User: The target is the phosphotyrosine protein phosphatase I domain-containing protein from Actinomycetes.

Target sequence: MIVRQRILLFVCPHGAGKSRIAAAWFNGSAPPGWLATTAGITPQTEVSEHAPRLLAGTAVAELLDKAPPRPLTAVPGAAFTVAIDCPAEAVAPTVSWRLDNPGFDEAMGAELRTRAQDLAGLLGGEHSRSELEADRVIGPPDVEQATEVP

Starting minibinder: NYQQQLANLSPEERAEYLKQQKAKIERMKKAAEKYGVQPKVMEKVVKYVEKNGFSRRKVRKSRKLARKRGFPRGDFLFYYIIQIILIIIREEQ

Folding the sequences together gives this model.
Amino acid sequence: MIVRQRILLFVCPHGAGKSRIAAAWFNGSAPPGWLATTAGITPQTEVSEHAPRLLAGTAVAELLDKAPPRPLTAVPGAAFTVAIDCPAEAVAPTVSWRLDNPGFDEAMGAELRTRAQDLAGLLGGEHSRSELEADRVIGPPDVEQATEVP
Amino acid sequence: NYQQQLANLSPEERAEYLKQQKAKIERMKKAAEKYGVQPKVMEKVVKYVEKNGFSRRKVRKSRKLARKRGFPRGDFLFYYIIQIILIIIREEQ
């Protein structure tokens, strides 16, 4: 088993708010070998005051990275990149998030928490190629009927 | 393993399975577009699934996660896509 630090990169326009909140939540739940960090397309001078405000009183408040926002070029070699409310062509991300709640309020904080924790949970379920190959692949078709909850 | 399982089916069974697999891939592509998976990344995911088939265990996990989070029924494959991306990343590193 390789103990390797893989970087998950969250990118937002300034690298100071949305990405910082997402990274704090991810790092609070990340499996071993993963670390989230952040960048901005046009980094501002300081972390946004919204980030500590929306994390205040949460279990991850102390995980907020308070280092000055950094450009994309400062974080080469990320294994997985998430673009949050910023152009995919500027970032070349793995996944783009367009927040339903972009307004720097509790709804945005909750949305970022949910999305980051879901991603961390998926990383915790990561399997080797041999585990996938041992899994049954062919069998009765999966049921996607009206009785299943989406 | 998957290719061997396909070879063990009758021609009629194989044709039906591949038809259903094709339909599932199309639903997966729709979920990818909705949830922002980049097209180049999705091309790799589709190739992986066409070569290796759909893991029943990971499909079940994806359905559980989607139900827990209230995802629309057809969108559970977004979680499946993420799991495959992570496998691809691990194999490329």
């Amino acid at each position: 088993m390789i103990v390797r630090q893989r970087i998950l990169l969250f990118v937002c326009p300034h690298g100071a708010g949305k990405s910082r909140i997402a990274a704090a939540w991810f790092n609070g739940s990340a499996p071993p070998g993963w670390l989230a960090t952040t960048a901005g397309i046009t980094p501002q001078t300081e972390v946004s005051e919204h980030a500590p405000r929306l994390l205040a009183g949460t279990a991850v408040a102390e995980l907020l990275d308070k280092a000055p926002p950094r450009p994309l070029t400062a974080v080469p070699g990320a294994a997985f990149t998430v673009a949050i409310d910023c152009p995919a062509e500027a970032v070349a991300p793995t996944v783009s998030w367009r927040l339903d709640n972009p307004g720097f309020d509790e709804a945005m904080g909750a949305e970022l928490r949910t999305r980051a924790q879901d991603l961390a949970g998926l990383l915790g379920g990561e399997h080797s190629r041999s585990e996938l190959e041992a899994d049954r692949v062919i069998g009765p078709p999966d049921v996607e009927q009206a009785t299943e909850v989406p | 393993n998957y290719q061997q399982q396909l070879a063990n089916l009758s021609p009629e069974e194989r044709a039906e399975y591949l038809k259903q697999q094709k339909a599932k891939i199309e639903r997966m592509k729709k979920a990818a577009e909705k949830y922002g998976v980049q097209p180049k990344v999705m091309e790799k995911v589709v190739k992986y699934v066409e070569k290796n088939g759909f893991s029943r265990r990971k499909v079940r996990k994806s359905r559980k996660l989607a139900r827990k989070r209230g995802f629309p029924r057809g969108d559970f494959l977004f979680y499946y896509i993420i799991q495959i991306i992570l496998i691809i990343i691990r194999e490329e590193q």

Model: All structures and binding effects discussed here are computed estimates that only experiments could confirm.

User: What does Lys24→Arg do in the binder?

Model: Lys24, in the binder's second helix, forms a salt bridge with target Asp142. Predicted binding is essentially unchanged from the starting parent. Arginine keeps the positive charge but only grazes Asp142, which suggests that the bridge contributes little.

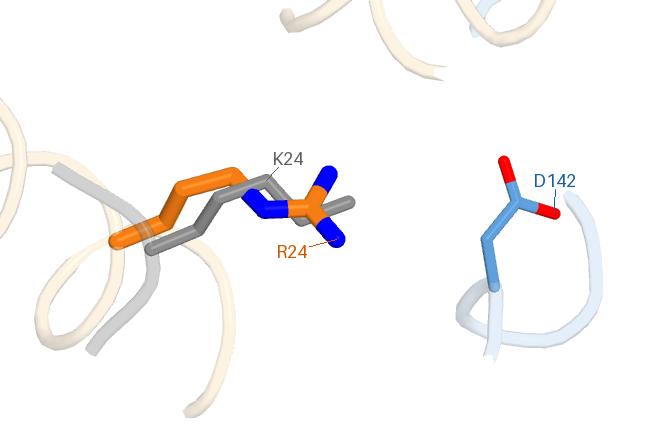
Lys24→Arg beside target Asp142, with the old side chain in gray, the new one in orange and target residues in blue. Throughout, dashed lines are the polar contacts of just the one model drawn; the text counts only contacts that most of the models share.

User: What about Glu91→Met?

Model: Glu91 sits in the binder's fifth helix and has no consistent partner on the target. The mutation leaves predicted binding about the same. Methionine finds no partner either, and a new hydrogen bond from binder Gln93 to target Arg6 brings no evident benefit.

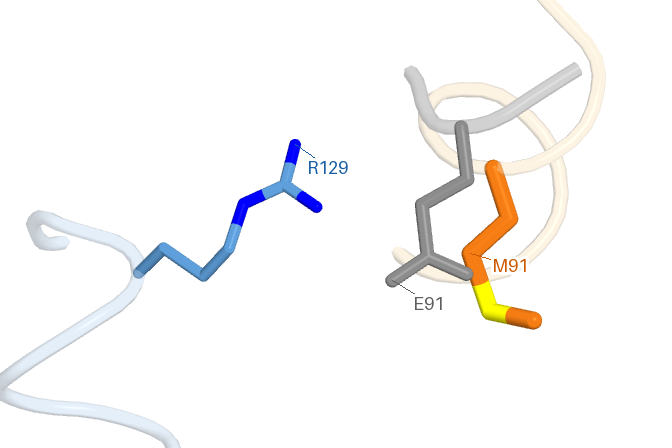
Glu91→Met, shown with target Arg129.

User: How does Arg27→Leu fare?

Model: Arg27, in the second helix, makes a salt bridge with target Glu144. Predicted binding is unchanged. Leucine makes no lasting target contact, while binder Arg73 now rests against target Val149. Like the Lys24 bridge, this charge pair with the target's tail appears dispensable.

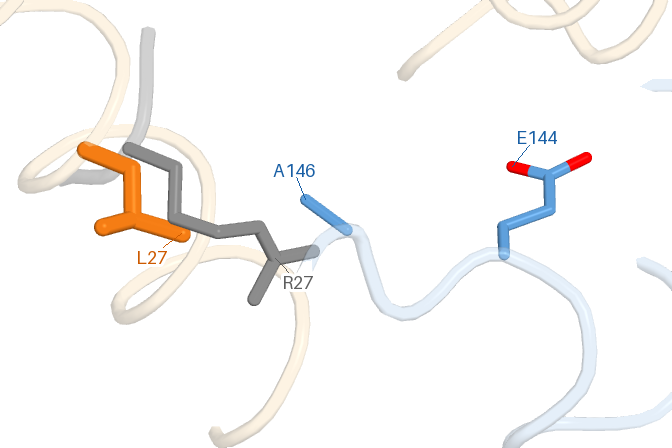
Arg27→Leu, with target Glu144 and Ala146.

User: And Tyr79→Arg?

Model: From the fifth helix, Tyr79 hydrogen-bonds to target Asp118 and lies against target Leu122. This candidate matches the parent in predicted binding. Arginine keeps the Leu122 contact, probably through its hydrocarbon stem, but not the hydrogen bond. Elsewhere, contacts gained with target His127 and Leu132 may offset hydrogen bonds lost at target Arg136 and Ile138.

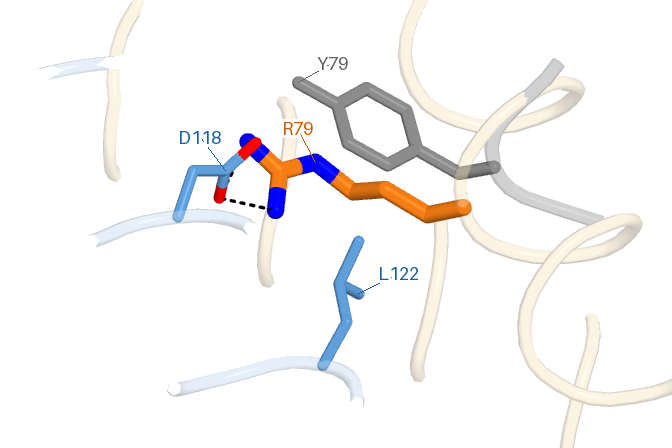
Tyr79→Arg, with target Asp118 and Leu122.

User: What happens with Gln83→Asn?

Model: Gln83, one turn along the same helix, also rests on target Leu122. Predicted binding is reduced, so glutamine stays. Asparagine, one carbon shorter, seems unable to reach Leu122 and only brushes target His127. Binder Arg56 also loses its backbone hydrogen bond with target Arg136, and binder Arg69 its packing against target Asp118.

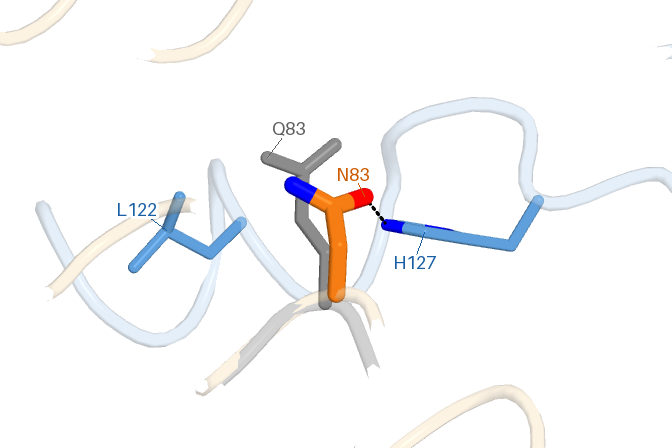
Gln83→Asn, with target Leu122 and His127.

User: Does Phe71→Ser make a difference?

Model: Phe71 lies in the loop between the binder's fourth and fifth helices, without a stable target contact. There is no appreciable change in predicted binding. Serine does not engage the target either, so the interface seems not to need the ring.

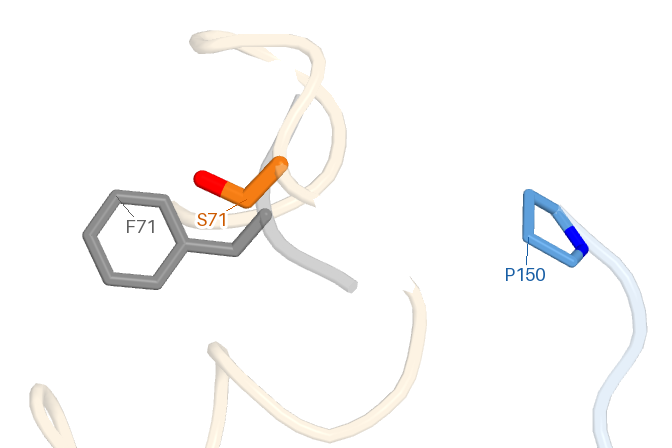
Phe71→Ser, shown with target Pro150.

User: What does Tyr48→Phe do?

Model: Tyr48, in the third helix, has no regular contact with the target. Predicted binding stays level. Lacking the hydroxyl, the ring packs against target Arg129 and Leu132, and binder Asn52 and Lys58 gain polar contacts nearby, while the backbone bond to target Arg136 is lost. The contacts alone do not explain why these additions bring no gain.

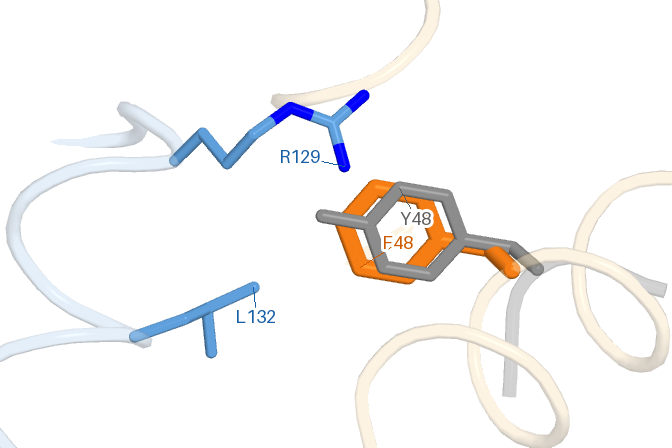
Tyr48→Phe, with target Arg129 and Leu132.

User: How about Ile87→Val?

Model: Ile87 belongs to the fifth helix and makes no persistent target contact. Predicted binding is improved, and this candidate becomes the parent. Valine itself only skims target His127. In the binder's fourth helix, Lys61 gains a hydrogen bond to the backbone of target Gly121, and Leu65 replaces Arg69 in packing against target Asp118. The benefit may be indirect, with the smaller side chain letting the helices settle differently.

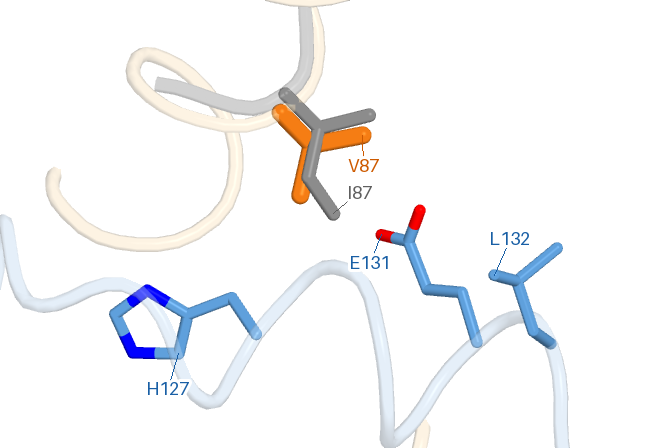
Ile87→Val, with target His127, Glu131 and Leu132.

User: On that parent, what does Arg57→Ser do?

Model: Arg57, early in the fourth helix, leans on target Asp135. Predicted binding is unchanged, and the mutation is not kept. Serine hydrogen-bonds to Asp135 through both backbone and side chain, and the backbone of binder Arg56 joins in. Such bonds may gain little because they replace bonds to water.

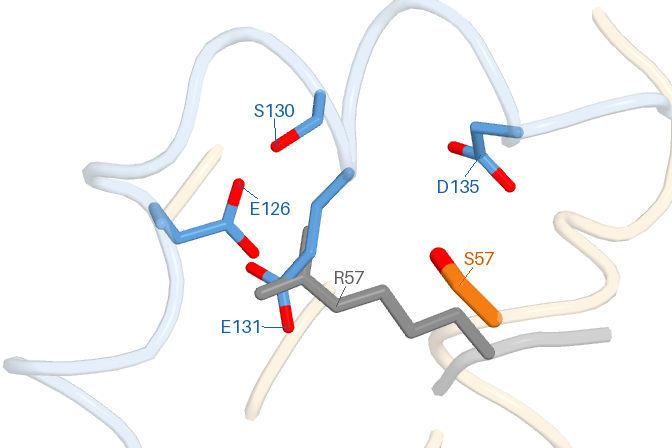
Arg57→Ser, with target Glu126, Ser130, Glu131 and Asp135.

User: And Leu65→Ile?

Model: Leu65, in the fourth helix, sits against target Asp118 and Leu122. The mutation reduces predicted binding. Isoleucine holds only Leu122, leaving Asp118 to binder Arg69, and binder Phe78 loses its contact with target Val95. The two side chains are equal in size, so shape is the likely cause: isoleucine branches closer to the backbone and fills the space differently.

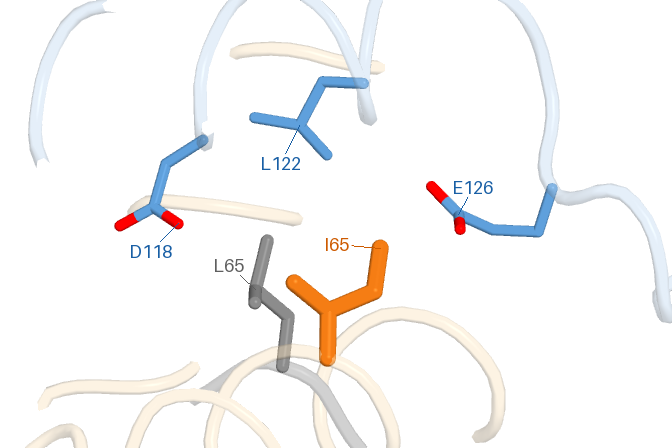
Leu65→Ile, with target Asp118, Leu122 and Glu126.

User: What comes of Lys58→Leu?

Model: Lys58, also in the fourth helix, makes only glancing contact with target His127 and Asp135. Predicted binding is sharply reduced. The binder can no longer be placed reliably on the target, so no new contacts can be described. A positive charge may matter beside this acidic stretch of the target, but lysine's faint contacts do not explain so large a loss.

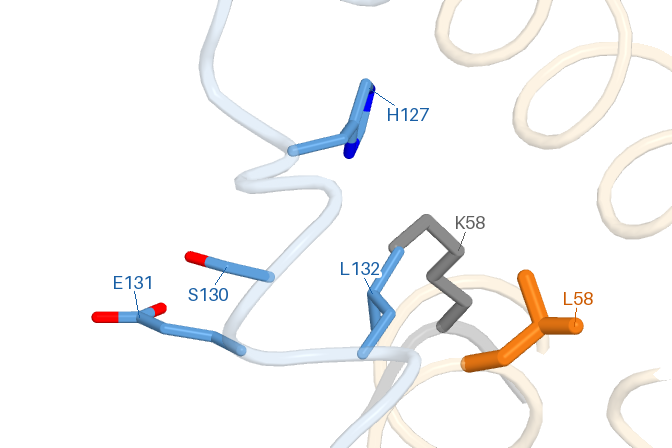
Lys58→Leu, with target His127, Ser130, Glu131 and Leu132.

User: How does Gln38→Asn fare?

Model: Gln38, in the loop after the second helix, rests on target Pro93 and shares a backbone hydrogen bond with target Thr94. With asparagine, predicted binding is improved, so Asn38 joins Val87 in the parent. It keeps the backbone bond, packs against Thr94 and adds a hydrogen bond to the backbone of Pro93. The shorter side chain probably holds its amide at a better distance from the target's main chain.

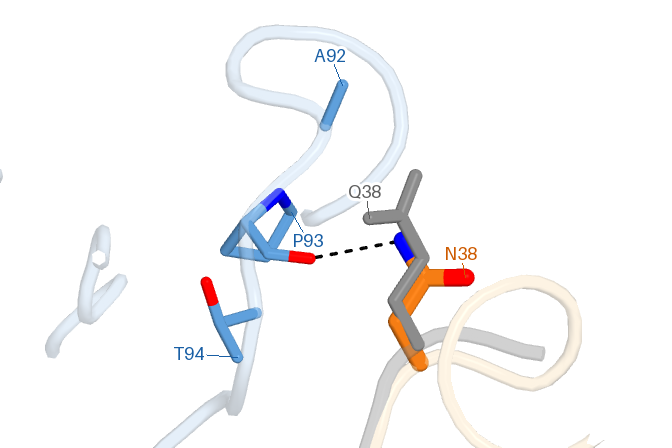
Gln38→Asn, with target Ala92, Pro93 and Thr94.

User: What about Arg73→Lys?

Model: In this parent, Arg73 sits in the loop before the fifth helix with no settled target partner. Predicted binding is much the same. Lysine has no partner either, and preserving the charge presumably disturbs little.

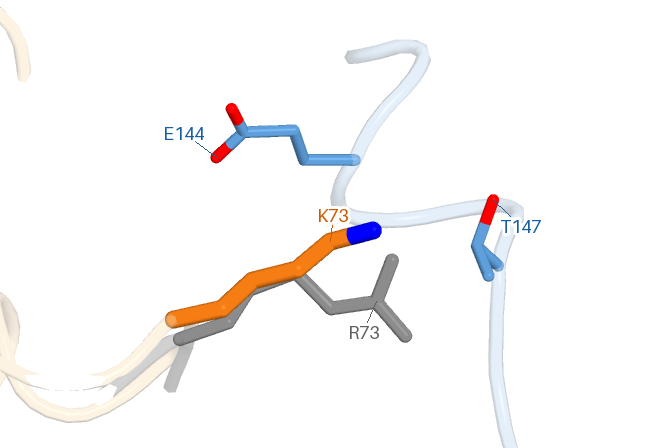
Arg73→Lys, shown with target Glu144 and Thr147.

User: And Ala31→Ile?

Model: Ala31, in the second helix, lies away from the target. The candidate shows unchanged predicted binding. Isoleucine does not reach the target either, which probably explains the tolerance. Binder Gln5 and Leu86 pick up contacts with target Val137 and Leu122, respectively, to no clear effect.

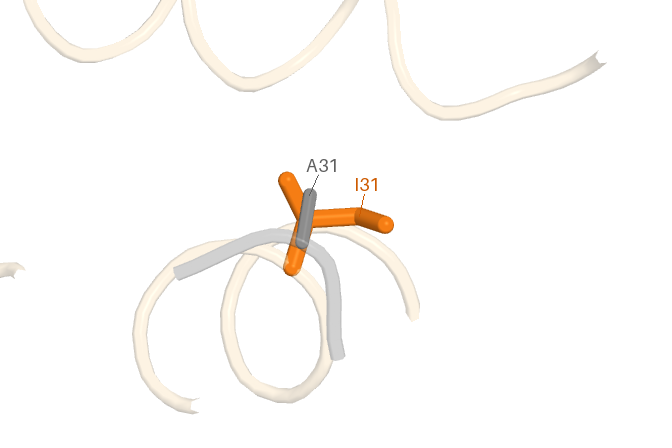
Ala31→Ile, with no target residue close enough to be drawn.

User: What does Arg56→Ile do?

Model: Arg56 opens the fourth helix and, in the current parent, touches target Pro140. Predicted binding holds steady. Isoleucine lies against target Arg136 and Ile138 and forms a backbone hydrogen bond with Arg136. Binder Tyr17 also bonds to the backbone of target Val137, and binder Lys58 forms a salt bridge with target Asp135. This target loop may be flexible enough to accept several similarly favorable arrangements.

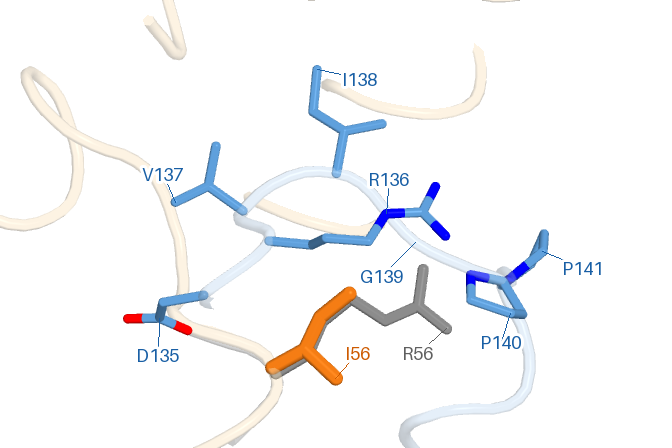
Arg56→Ile, with the target stretch from Asp135 to Pro141.

User: How about Arg57→Asn?

Model: Here Arg57 hydrogen-bonds to target Asp135 through its backbone. As with serine, predicted binding is unchanged. Asparagine keeps that bond and packs against Asp135, while binder Arg90 gains a hydrogen bond to the backbone of target Leu123. All three residues can offer the same backbone bond, which may be why they are interchangeable.

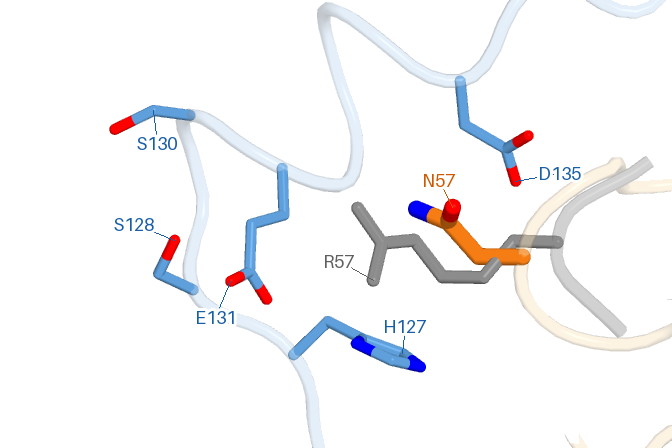
Arg57→Asn, with target His127, Ser128, Ser130, Glu131 and Asp135.

User: What happens with Leu86→Gly?

Model: Leu86, in the fifth helix, packs against a hydrophobic patch formed by target Trp34, Phe80 and Leu123. Predicted binding is improved, and the mutation is carried forward. Glycine hardly reaches Leu123, but binder Ile89 now meets Trp34, and binder Gln5 gains contact with target Val137. Glycine usually costs both packing and helix stability, so the result is surprising. Removing bulk may let the helix sit better on the patch, though the contacts do not establish this.

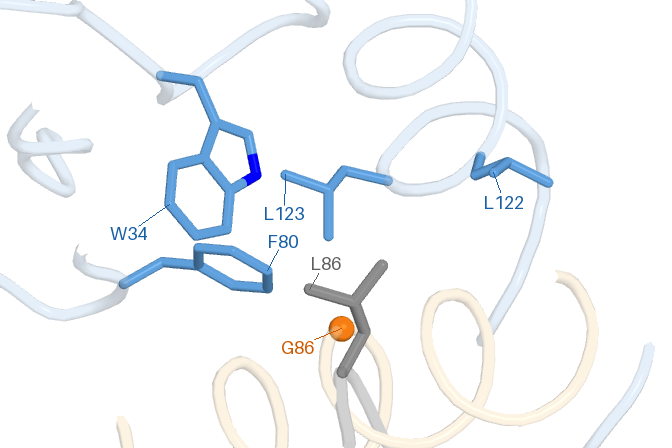
Leu86→Gly, with target Trp34, Phe80, Leu122 and Leu123.

User: And Phe54→Tyr?

Model: Phe54, in the loop before the fourth helix, has no sustained target contact. Predicted binding is no different from the parent's. Tyrosine only brushes target Asp135 and Arg136, apparently too lightly to matter, and binder Gln20 gains a contact with target Pro141.

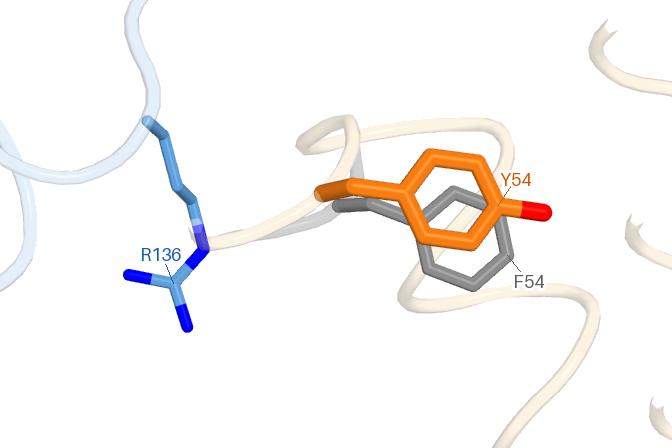
Phe54→Tyr, shown with target Arg136.

User: Which candidate is best overall?

Model: It is the one carrying Gln38→Asn/Leu86→Gly/Ile87→Val. Its predicted binding is greatly improved over the start, and its interface is modelled with confidence.

Final sequence: NYQQQLANLSPEERAEYLKQQKAKIERMKKAAEKYGVNPKVMEKVVKYVEKNGFSRRKVRKSRKLARKRGFPRGDFLFYYIIQIIGVIIREEQ

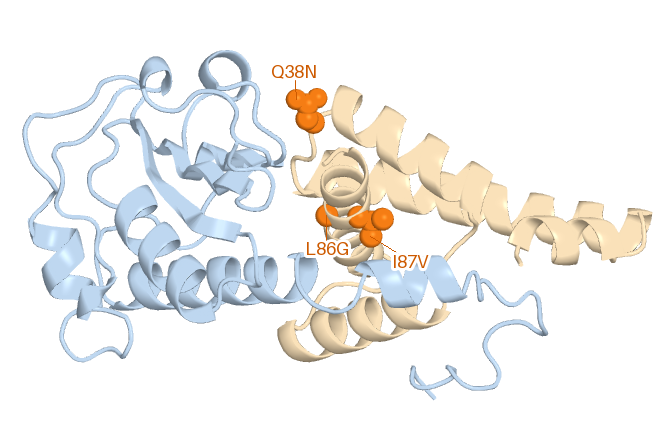
The whole final complex, with the target in pale blue, the binder in pale orange and Gln38→Asn/Leu86→Gly/Ile87→Val as orange spheres.

User: What does this target want from a binder?

Model: The predictions favor a largely hydrophobic interface with hydrogen bonds around it. Binder Leu65, Tyr79, Ile82 and Gln83 gather around target Leu122, while binder Ile82, Ile85 and Ile89 cover target Phe80, with Ile89 also reaching Trp34. Shape and reach appear to matter on this binder face: leucine is preferred to isoleucine at 65 and glutamine to asparagine at 83, whereas 79 accepts tyrosine or arginine. Less bulk is favored at 86 and 87, as glycine and valine.

Around that center, binder Gly36 and Asn38 pair with the backbone of target Ser96 and Thr94, and the short amide at 38 adds a bond to target Pro93. Binder Lys61 bonds to target Gly121, and binder Arg69 forms a salt bridge with target Asp118. Binder Tyr2, Gln5, Leu6 and Tyr17 surround target Ile138. Of these surrounding positions only 38 is varied, so the roles of the others, like those of the three isoleucines, are inferred from contacts alone.

The predictions argue against shortening binder Gln83, moving the branch at 65 and, most strongly, replacing Lys58 with leucine. They give little reward for extra contacts along the target's tail, and instead favor a close fit around target Leu122, Phe80 and the backbone near Thr94.